The starting design was a helical minibinder of 83 residues that laid its first two helices against a periplasmic heavy metal sensor from Hymenobacter.

Target sequence: MKKLLAAACLLAGLTGAASANGPGDEPKSYPKSVAVHATALTQALARRIHFNEGQYVQIKKLHLNYLEQRRQLEFELNLANAPAAERDEQLAASQRQYEQALTNMFDPGQRLAYQQLRASFTAHRL

Starting binder: SNISVKEIVKKLMDLKDAVLAKSTKKNLKEVEKAVEALDEIDVDLFKIEMSEELSDKERQKLLKKALKKVEKVKAYYEKNIAN

Predicted complex (target, then binder):
């Protein structure tokens, strides 16, 4: 399966429910922990990296989708009895995809600021 | 006693690993409930860590509350999942 995840998230965020004639890309209900975490993470980054309004919306959507995807992946891998090394590798790959999508939204100055902040956050312990 | 965020995160992650290791199709509802509770505690810890406005006393009070919540989830795990 090709890498359309970030593009799909952006399209869902841009098109919203009001413009969708095709079902399947509508926002869905997220667990409370995911919704609260996505907001807290987005706000924490916004305090340290200046976002424009369009970036803020897209980044929050990205956090919602990433955190939910990670949550589902944890359950799926454990139900399948995946070895710990495979589970860690797949979770790490998911995190790398998220960071790529996030930093692709940044200009070079924002990317530098993000790199400097990343080591001080423990936000992805879930 | 002083409680560190690092200690609570270790307890939380160890418990989450134990909960997930016991997941089956039969207990999935109980496992999901426990994991959601642990994930909410982790968000609480993240918000405490990111706050610039908490005094040391306020921070310790919130960390004690988070630890009590972890212990409640541990009791739930032992009763409903660990079997």
């Amino acid at each position: 399966m090709k890498k359309l995840l970030a593009a799909a998230c952006l399209l869902a965020g841009l098109t919203g429910a009001a413009s969708a004639n095709g079902p399947g890309d509508e926002p869905k209900s997220y667990p409370k922990s995911v919704a609260v975490h996505a907001t807290a993470l987005t706000q924490a980054l916004a305090r340290r990296i200046h976002f424009n309004e369009g970036q803020y919306v897209q980044i929050k959507k990205l956090h919602l989708n990433y955190l939910e995807q990670r949550r589902q992946l944890e359950f799926e891998l454990n139900l399948a009895n995946a070895p710990a090394a495979e589970r860690d590798e797949q979770l790490a790959a998911s995190q790398r995809q998220y960071e790529q999508a996030l930093t692709n939204m940044f200009d070079p100055g924002q990317r530098l600021a993000y790199q400097q902040l990343r080591a001080s956050f423990t936000a992805h312990r879930l | 006693s002083n409680i560190s965020v690092k200690e609570i995160v270790k307890k939380l992650m160890d418990l989450k690993d134990a909960v997930l290791a016991k997941s089956t199709k039969k207990n999935l509802k109980e496992v999901e409930k426990a994991v959601e509770a642990l994930d909410e505690i982790d968000v609480d810890l993240f918000k405490i860590e990111m706050s610039e406005e908490l005094s040391d006393k306020e921070r310790q009070k919130l960390l004690k509350k988070a630890l009590k919540k972890v212990e409640k989830v541990k009791a739930y795990y032992e009763k409903n999942i660990a079997n």

Nothing here was measured in an experiment; all structures and effects on binding are computed predictions.

The binder's second helix supplied most of the interface. Its E36 hydrogen-bonded to target S33, while V43, F46, K47 and M50 covered a largely nonpolar strip formed by target V36, H37, A40, L41, A44 and F121. At a second patch, binder L20 from the first helix joined E32 and V35 around target F75. Salt bridges linked binder K16, D42 and E52 to target E74, R125 and R48, respectively. This was the initial working design, and each variant was compared with the working design from which it was made.

The first variant, F46D, replaced a ring on the second helix that rested on target A40, L41 and A44. It was strongly disfavored by the calculation, and no reliable bound arrangement emerged. Aspartate probably left this hydrophobic surface uncovered while bringing a charge that would be costly to remove from water.

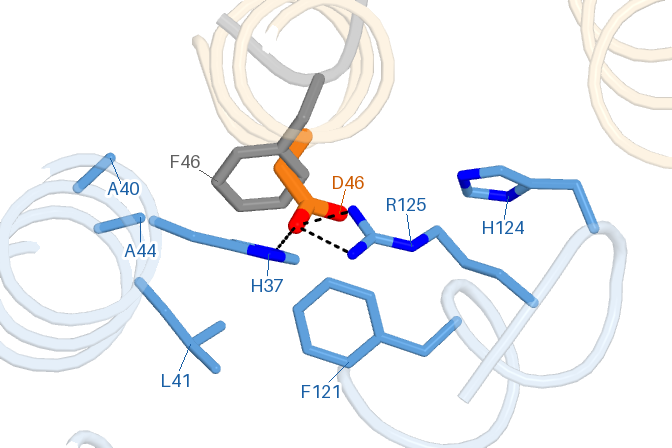
F46D beside target A40, L41 and A44, with the old side chain in gray, the new one in orange and target residues in blue. These views use one predicted model apiece and draw its polar contacts as dashes; some don't hold up in repeat predictions, and the text doesn't count them.

V9D+M13Q+E36V+V43S altered both helices. Binder V9 and M13 had leaned on target R125, E36 had hydrogen-bonded to target S33, and V43 had touched target V36 and H37. The calculation heavily disfavored the combination and could not place the binder with confidence. Losing hydrogen bonds and nonpolar surface together was a plausible cause, although no single mutation could be blamed.

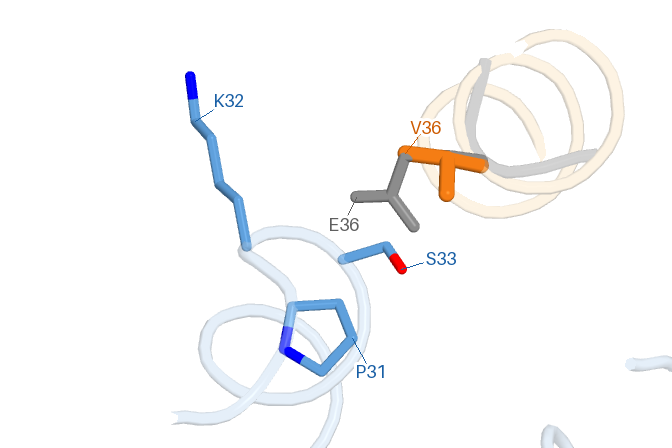
E36V near target P31, K32 and S33, with the variant superimposed on the earlier design's pose.

L20K exchanged the first-helix leucine lying against target F75 and N78 for lysine. This too was disfavored by a wide margin. The binding geometry became uncertain, perhaps because a flexible, charged side chain made a poor partner for the target's phenyl ring.

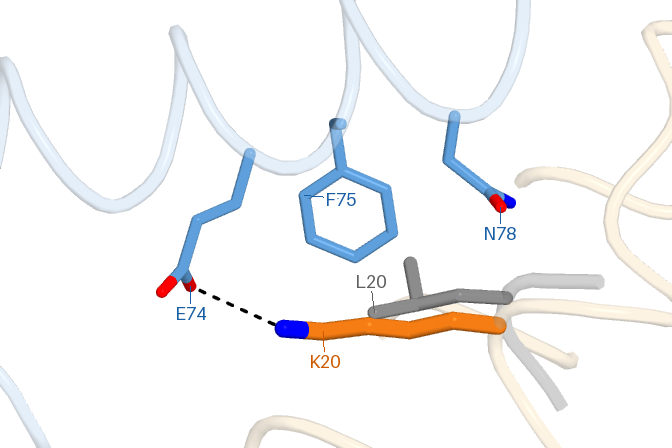
L20K beside target E74, F75 and N78.

M50V shortened a residue near the end of the second helix that touched target A44 and F121. The calculation favored it, and it became the working design. Valine retained the contact with target F121. A compact hydrophobic group may have fitted with less flexibility to give up, but the contacts alone did not explain the gain.

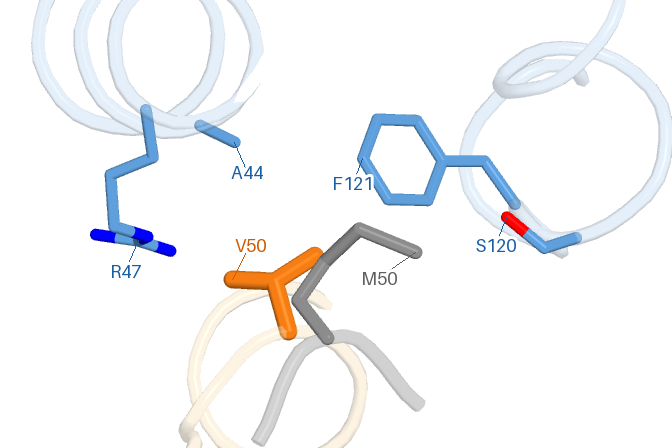
M50V among target A44, R47 and F121.

F46Y added a hydroxyl to the binder ring, which now lay against target A40, L41 and A123. The variant was strongly disfavored. Tyrosine still reached target A40 and L41, along with A44, so the ring had not left its site. The likely cost was fitting an extra polar group into nonpolar surroundings without a good hydrogen-bond partner.

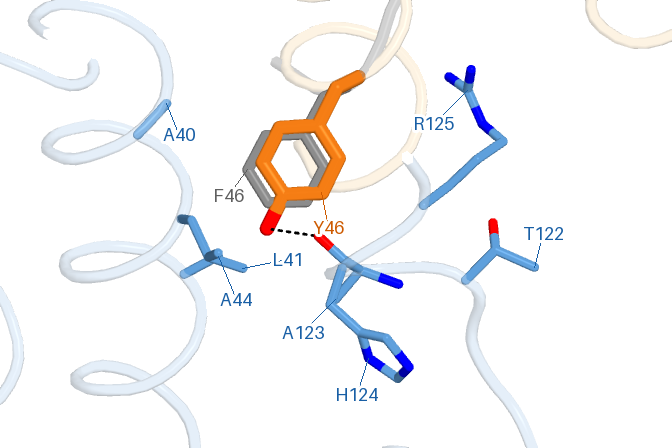
F46Y with target A40, L41, A44 and A123.

D39S removed a carboxylate on the second helix that only grazed target S33 and R71. The calculation disfavored this sharply. Serine remained at the fringe of target S33, and binder F46 gained contact with target A44, neither of which accounted for the decline. Longer-range attraction between the aspartate and target R71 was one possibility.

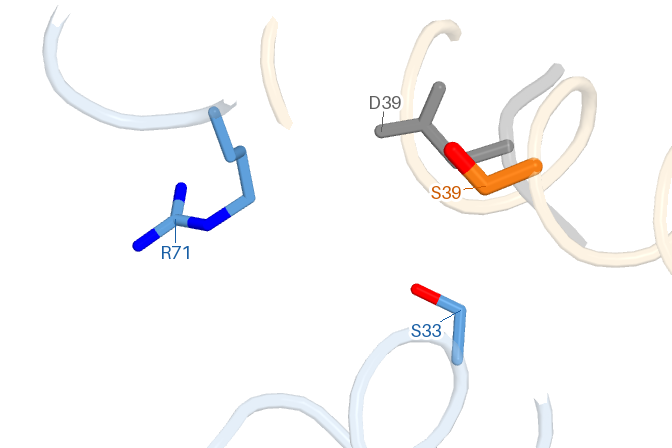
D39S near target S33 and R71.

M13E placed an acid on the first helix where methionine had rested against target R125. It was neither favored nor disfavored, and methionine stayed. Glutamate scarcely reached the arginine and formed no salt bridge, suggesting that this position contributed little with either side chain.

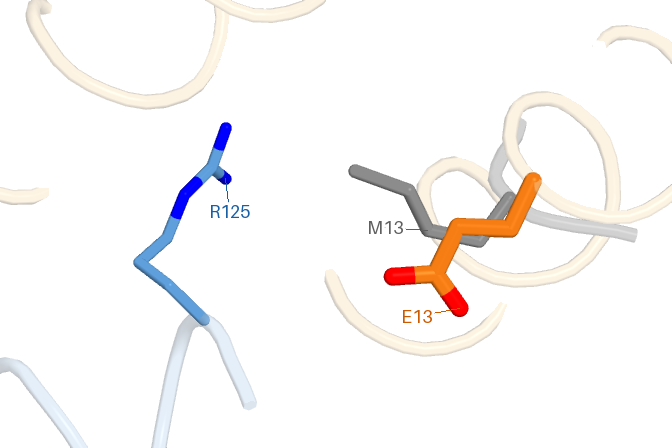
M13E beside target R125.

L20F put an aromatic ring in place of the leucine touching target F75 and N78. It was strongly favored by the calculation and joined M50V in the working design. Phenylalanine kept the same partners, probably offering them a broader nonpolar face, a reading consistent with the poor result for lysine. Elsewhere, binder V43 reached target S33 and binder F46 reached target H37. The gain came even though binder D39 now lay close to the like charge of target E74.

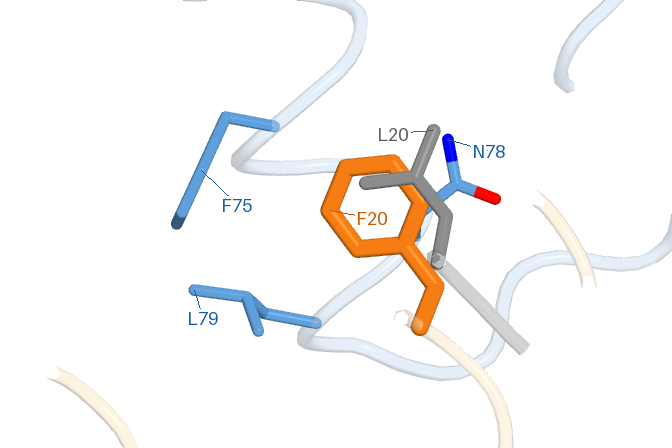
L20F with target F75, N78 and L79.

M13L+F20L+K47E+V50F came next. Binder M13 had no consistent partner by then, F20 lay on target F75 and N78, and K47 lay on target A40. Binder V50 touched target A44 and F121, with a backbone hydrogen bond to target R47. The set was heavily disfavored. The binder shifted, and its E36 lost the hydrogen bonds to target S33. Binder L13 met target R125, L20 kept only target F75, E47 stayed on target A40, and F50 reached target L117 and F121. Undoing L20F probably contributed, and the bulk at position 50 may have displaced the helix, but these effects were not separated.

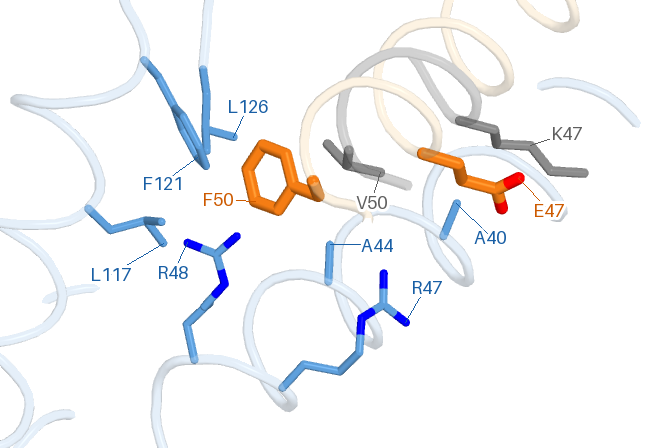
V50F and K47E near target A40, A44, L117 and F121.

S23L enlarged a residue in the loop after the first helix, where serine just brushed target L79. The calculation was essentially indifferent, and the mutation was not kept at this stage. Leucine settled against target N78 and L79, but binder L28 lost its own contact with target L79, and other contacts came and went along the helices. The new packing may simply have replaced the old.

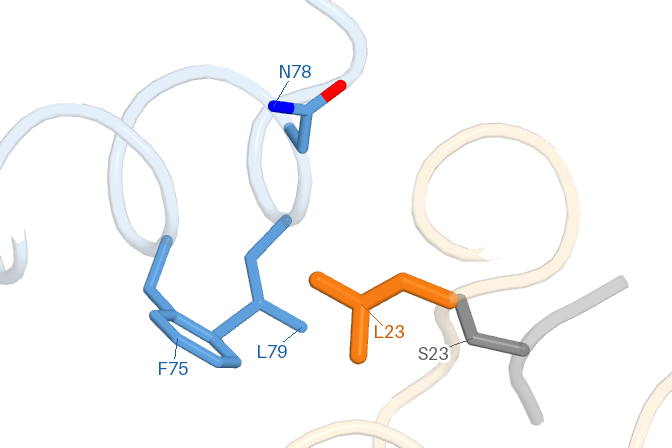
S23L beside target F75, N78 and L79.

E36N substituted a shorter, neutral amide for the glutamate that hydrogen-bonded to both the backbone and side chain of target S33. It was strongly disfavored. Asparagine made neither bond and only skimmed target R71, while the backbone bond from binder V50 to target R47 also disappeared. The site appeared to need the reach of glutamate, and possibly its charge, since a carboxylate is a good acceptor for backbone NH and hydroxyl groups.

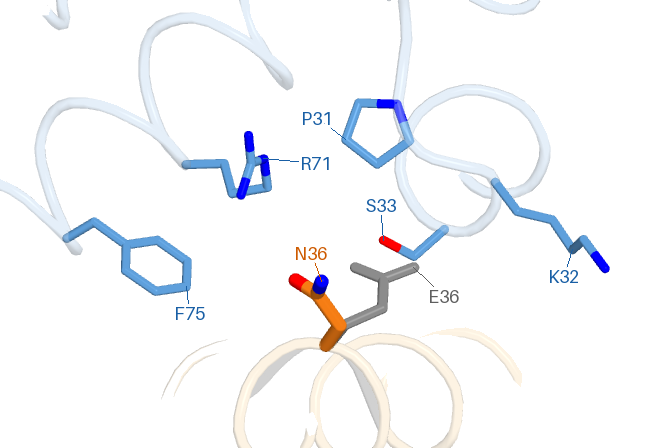
E36N with target K32, S33 and R71.

V5L+I8V+S23L+E40L combined the loop leucine with changes on both helices. Binder V5 and I8 had no persistent contacts, S23 was at the edge of target L79, and E40 lay against target K32 and S33. The calculation favored this variant, and all four mutations entered the working design. Binder L5 reached target A123, and the neighboring K6 now met target T122 and A123, while V8 stayed off the interface. Binder L23 covered target F75, N78 and L79, and L40 kept the glutamate's partners. Added nonpolar packing may have outweighed losses that included the salt bridge from binder D42 to target R125, but the credit belonged to the set as a whole.

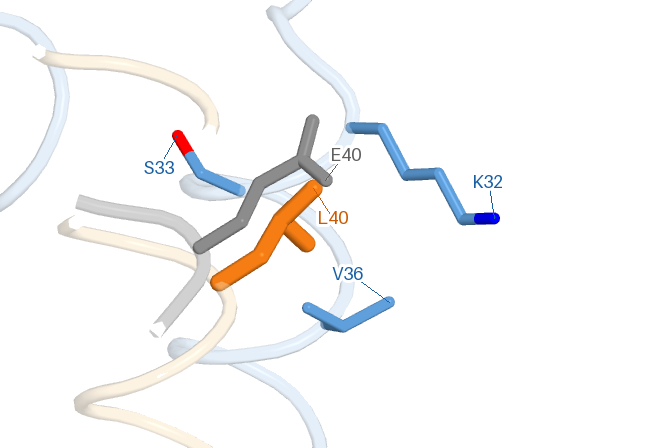
E40L beside target K32, S33 and V36.

L23I moved the branch point of the loop side chain resting on target F75, N78 and L79. The calculation showed no clear preference, so leucine remained. Isoleucine touched the same residues, while binder E49 gained packing against target H124 and binder V31 lost it against target F75. This patch seemed to accept either aliphatic shape.

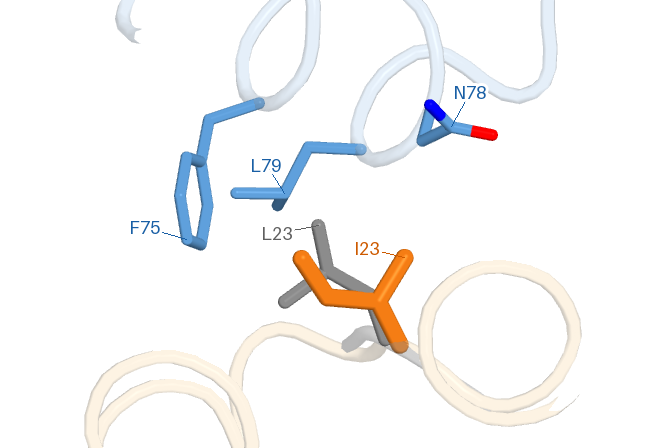
L23I against target F75, N78 and L79.

L40D introduced a short acid where leucine contacted target K32 and S33. It was disfavored by a large margin. Aspartate did form a salt bridge with target K32, but binder E36 lost its bond to the backbone of target S33, and binder K6 left target T122 and A123. An exposed ion pair was probably poor compensation for those losses. The earlier glutamate, with its longer carbon chain, had been able to pack here as leucine did.

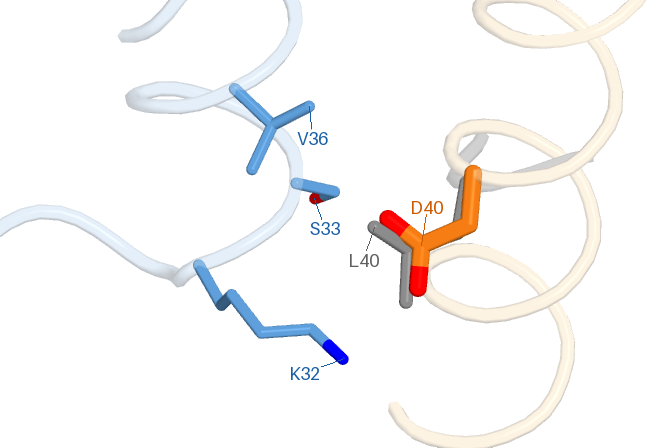
L40D near target K32, S33 and V36.

K6I+T24R+F46N+K47Y changed both helices and the loop between them. Binder K6 had touched target T122 and A123, T24 had grazed target L79, and K47 had rested on target A40. Binder F46 was by now surrounded by target A40, L41, A44, F121, H124 and L126. The calculation disfavored the variant. The new I6, N46 and Y47 held no lasting contacts, and R24 remained marginal. Removal of the ring was the likeliest cause given the single mutations at position 46, though this variant did not isolate it.

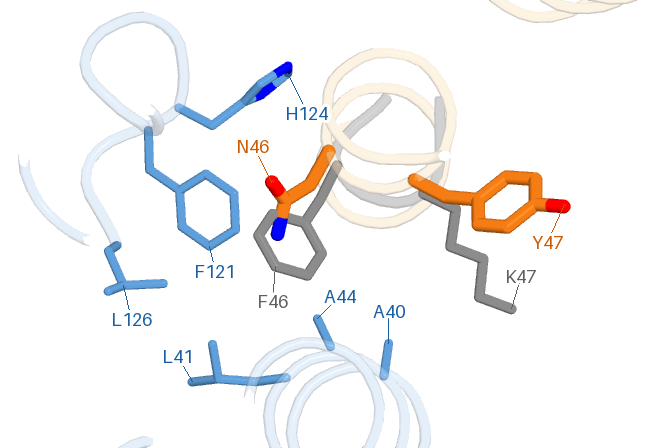
F46N and K47Y with target A40, L41, A44, F121, H124 and L126.

E36P put proline into the second helix, replacing a glutamate bonded to the backbone of target K32 and S33 and to the serine's hydroxyl. The calculation strongly disfavored it. Proline made only glancing contact with target S33, and binder L5 and K6 came away from the target loop around A123. As with asparagine, the missing hydrogen bonds were the probable cause, and proline may also have strained the helix.

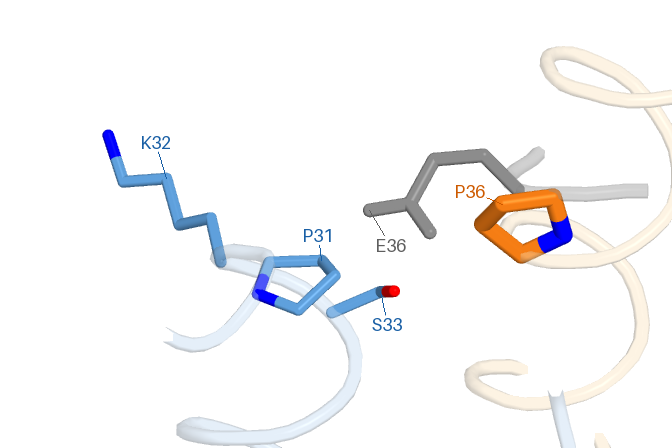
E36P beside target P31, K32 and S33.

K6Q+F20Q+L23V+L40T exchanged four packing residues. Binder K6 had met target T122 and A123, F20 and L23 had together covered target E74, F75, N78 and L79, and L40 had lain on target K32 and S33. This combination was heavily disfavored. Binder Q20 kept target N78, and V23 kept target N78 and L79, but neither held target F75. The new Q6 and T40 hardly reached the target. Thinner coverage of that aromatic ring plausibly mattered, alongside the other losses.

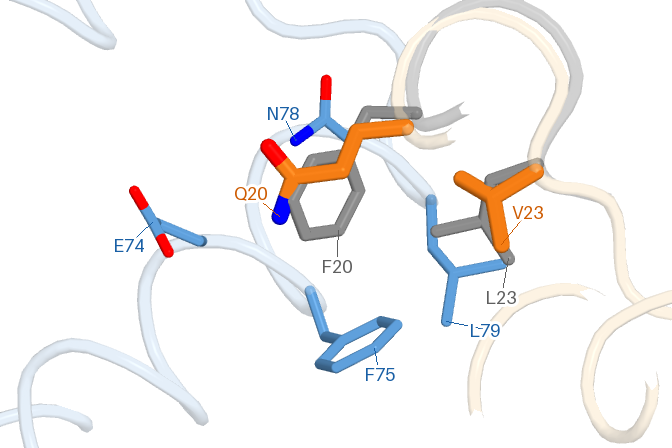
L23V and F20Q near target E74, F75, N78 and L79.

In L23P+T24N+I48V+N83P, only binder L23 had been well engaged, against target F75, N78 and L79. Binder T24 had brushed target L79, and I48 and N83 had no regular partners. The variant was disfavored by the calculation. Binder P23 retained only target L79, and the other new residues made no steady contact. Binder L5 and K6 lost their contacts, although D42 regained its salt bridge with target R125. Reduced loop packing or a changed loop shape may have been responsible, but the four mutations were not tested separately.

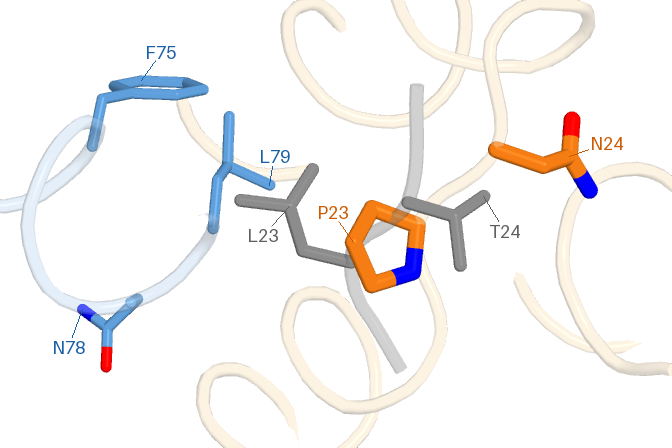
L23P and T24N beside target F75, N78 and L79.

The best design overall carried V5L+I8V+L20F+S23L+E40L+M50V. It was strongly favored over the start, and its interface was predicted with confidence.

Final binder: SNISLKEVVKKLMDLKDAVFAKLTKKNLKEVEKAVEALDLIDVDLFKIEVSEELSDKERQKLLKKALKKVEKVKAYYEKNIAN

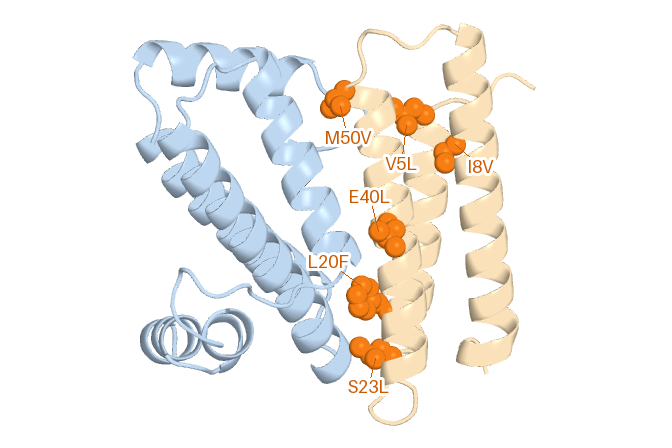
The final complex, with the target in pale blue, the binder in pale orange and side chains that differ from the start as orange spheres.

Taken together, the predictions favored a binder with two hydrophobic anchors and a polar one between them. Binder F46 filled the site around target A40, L41 and A44, where even tyrosine was poorly tolerated. Binder F20 lay on target F75 and N78, with leucine or isoleucine about equally acceptable beside it at position 23. Binder E36 supplied hydrogen bonds to target K32 and S33. Around these anchors, the calculation preferred valine to methionine at binder position 50, leucine to aspartate at 40 and, for unclear reasons, aspartate to serine at 39. Salt bridges from binder K16 and E52 to target E74 and R48 were present in both the starting and final designs but were not tested. For predicted binding, the changes to avoid were polar or charged groups at binder positions 20 and 46, a shorter side chain or proline at 36, and trading the packing at 40 for a salt bridge.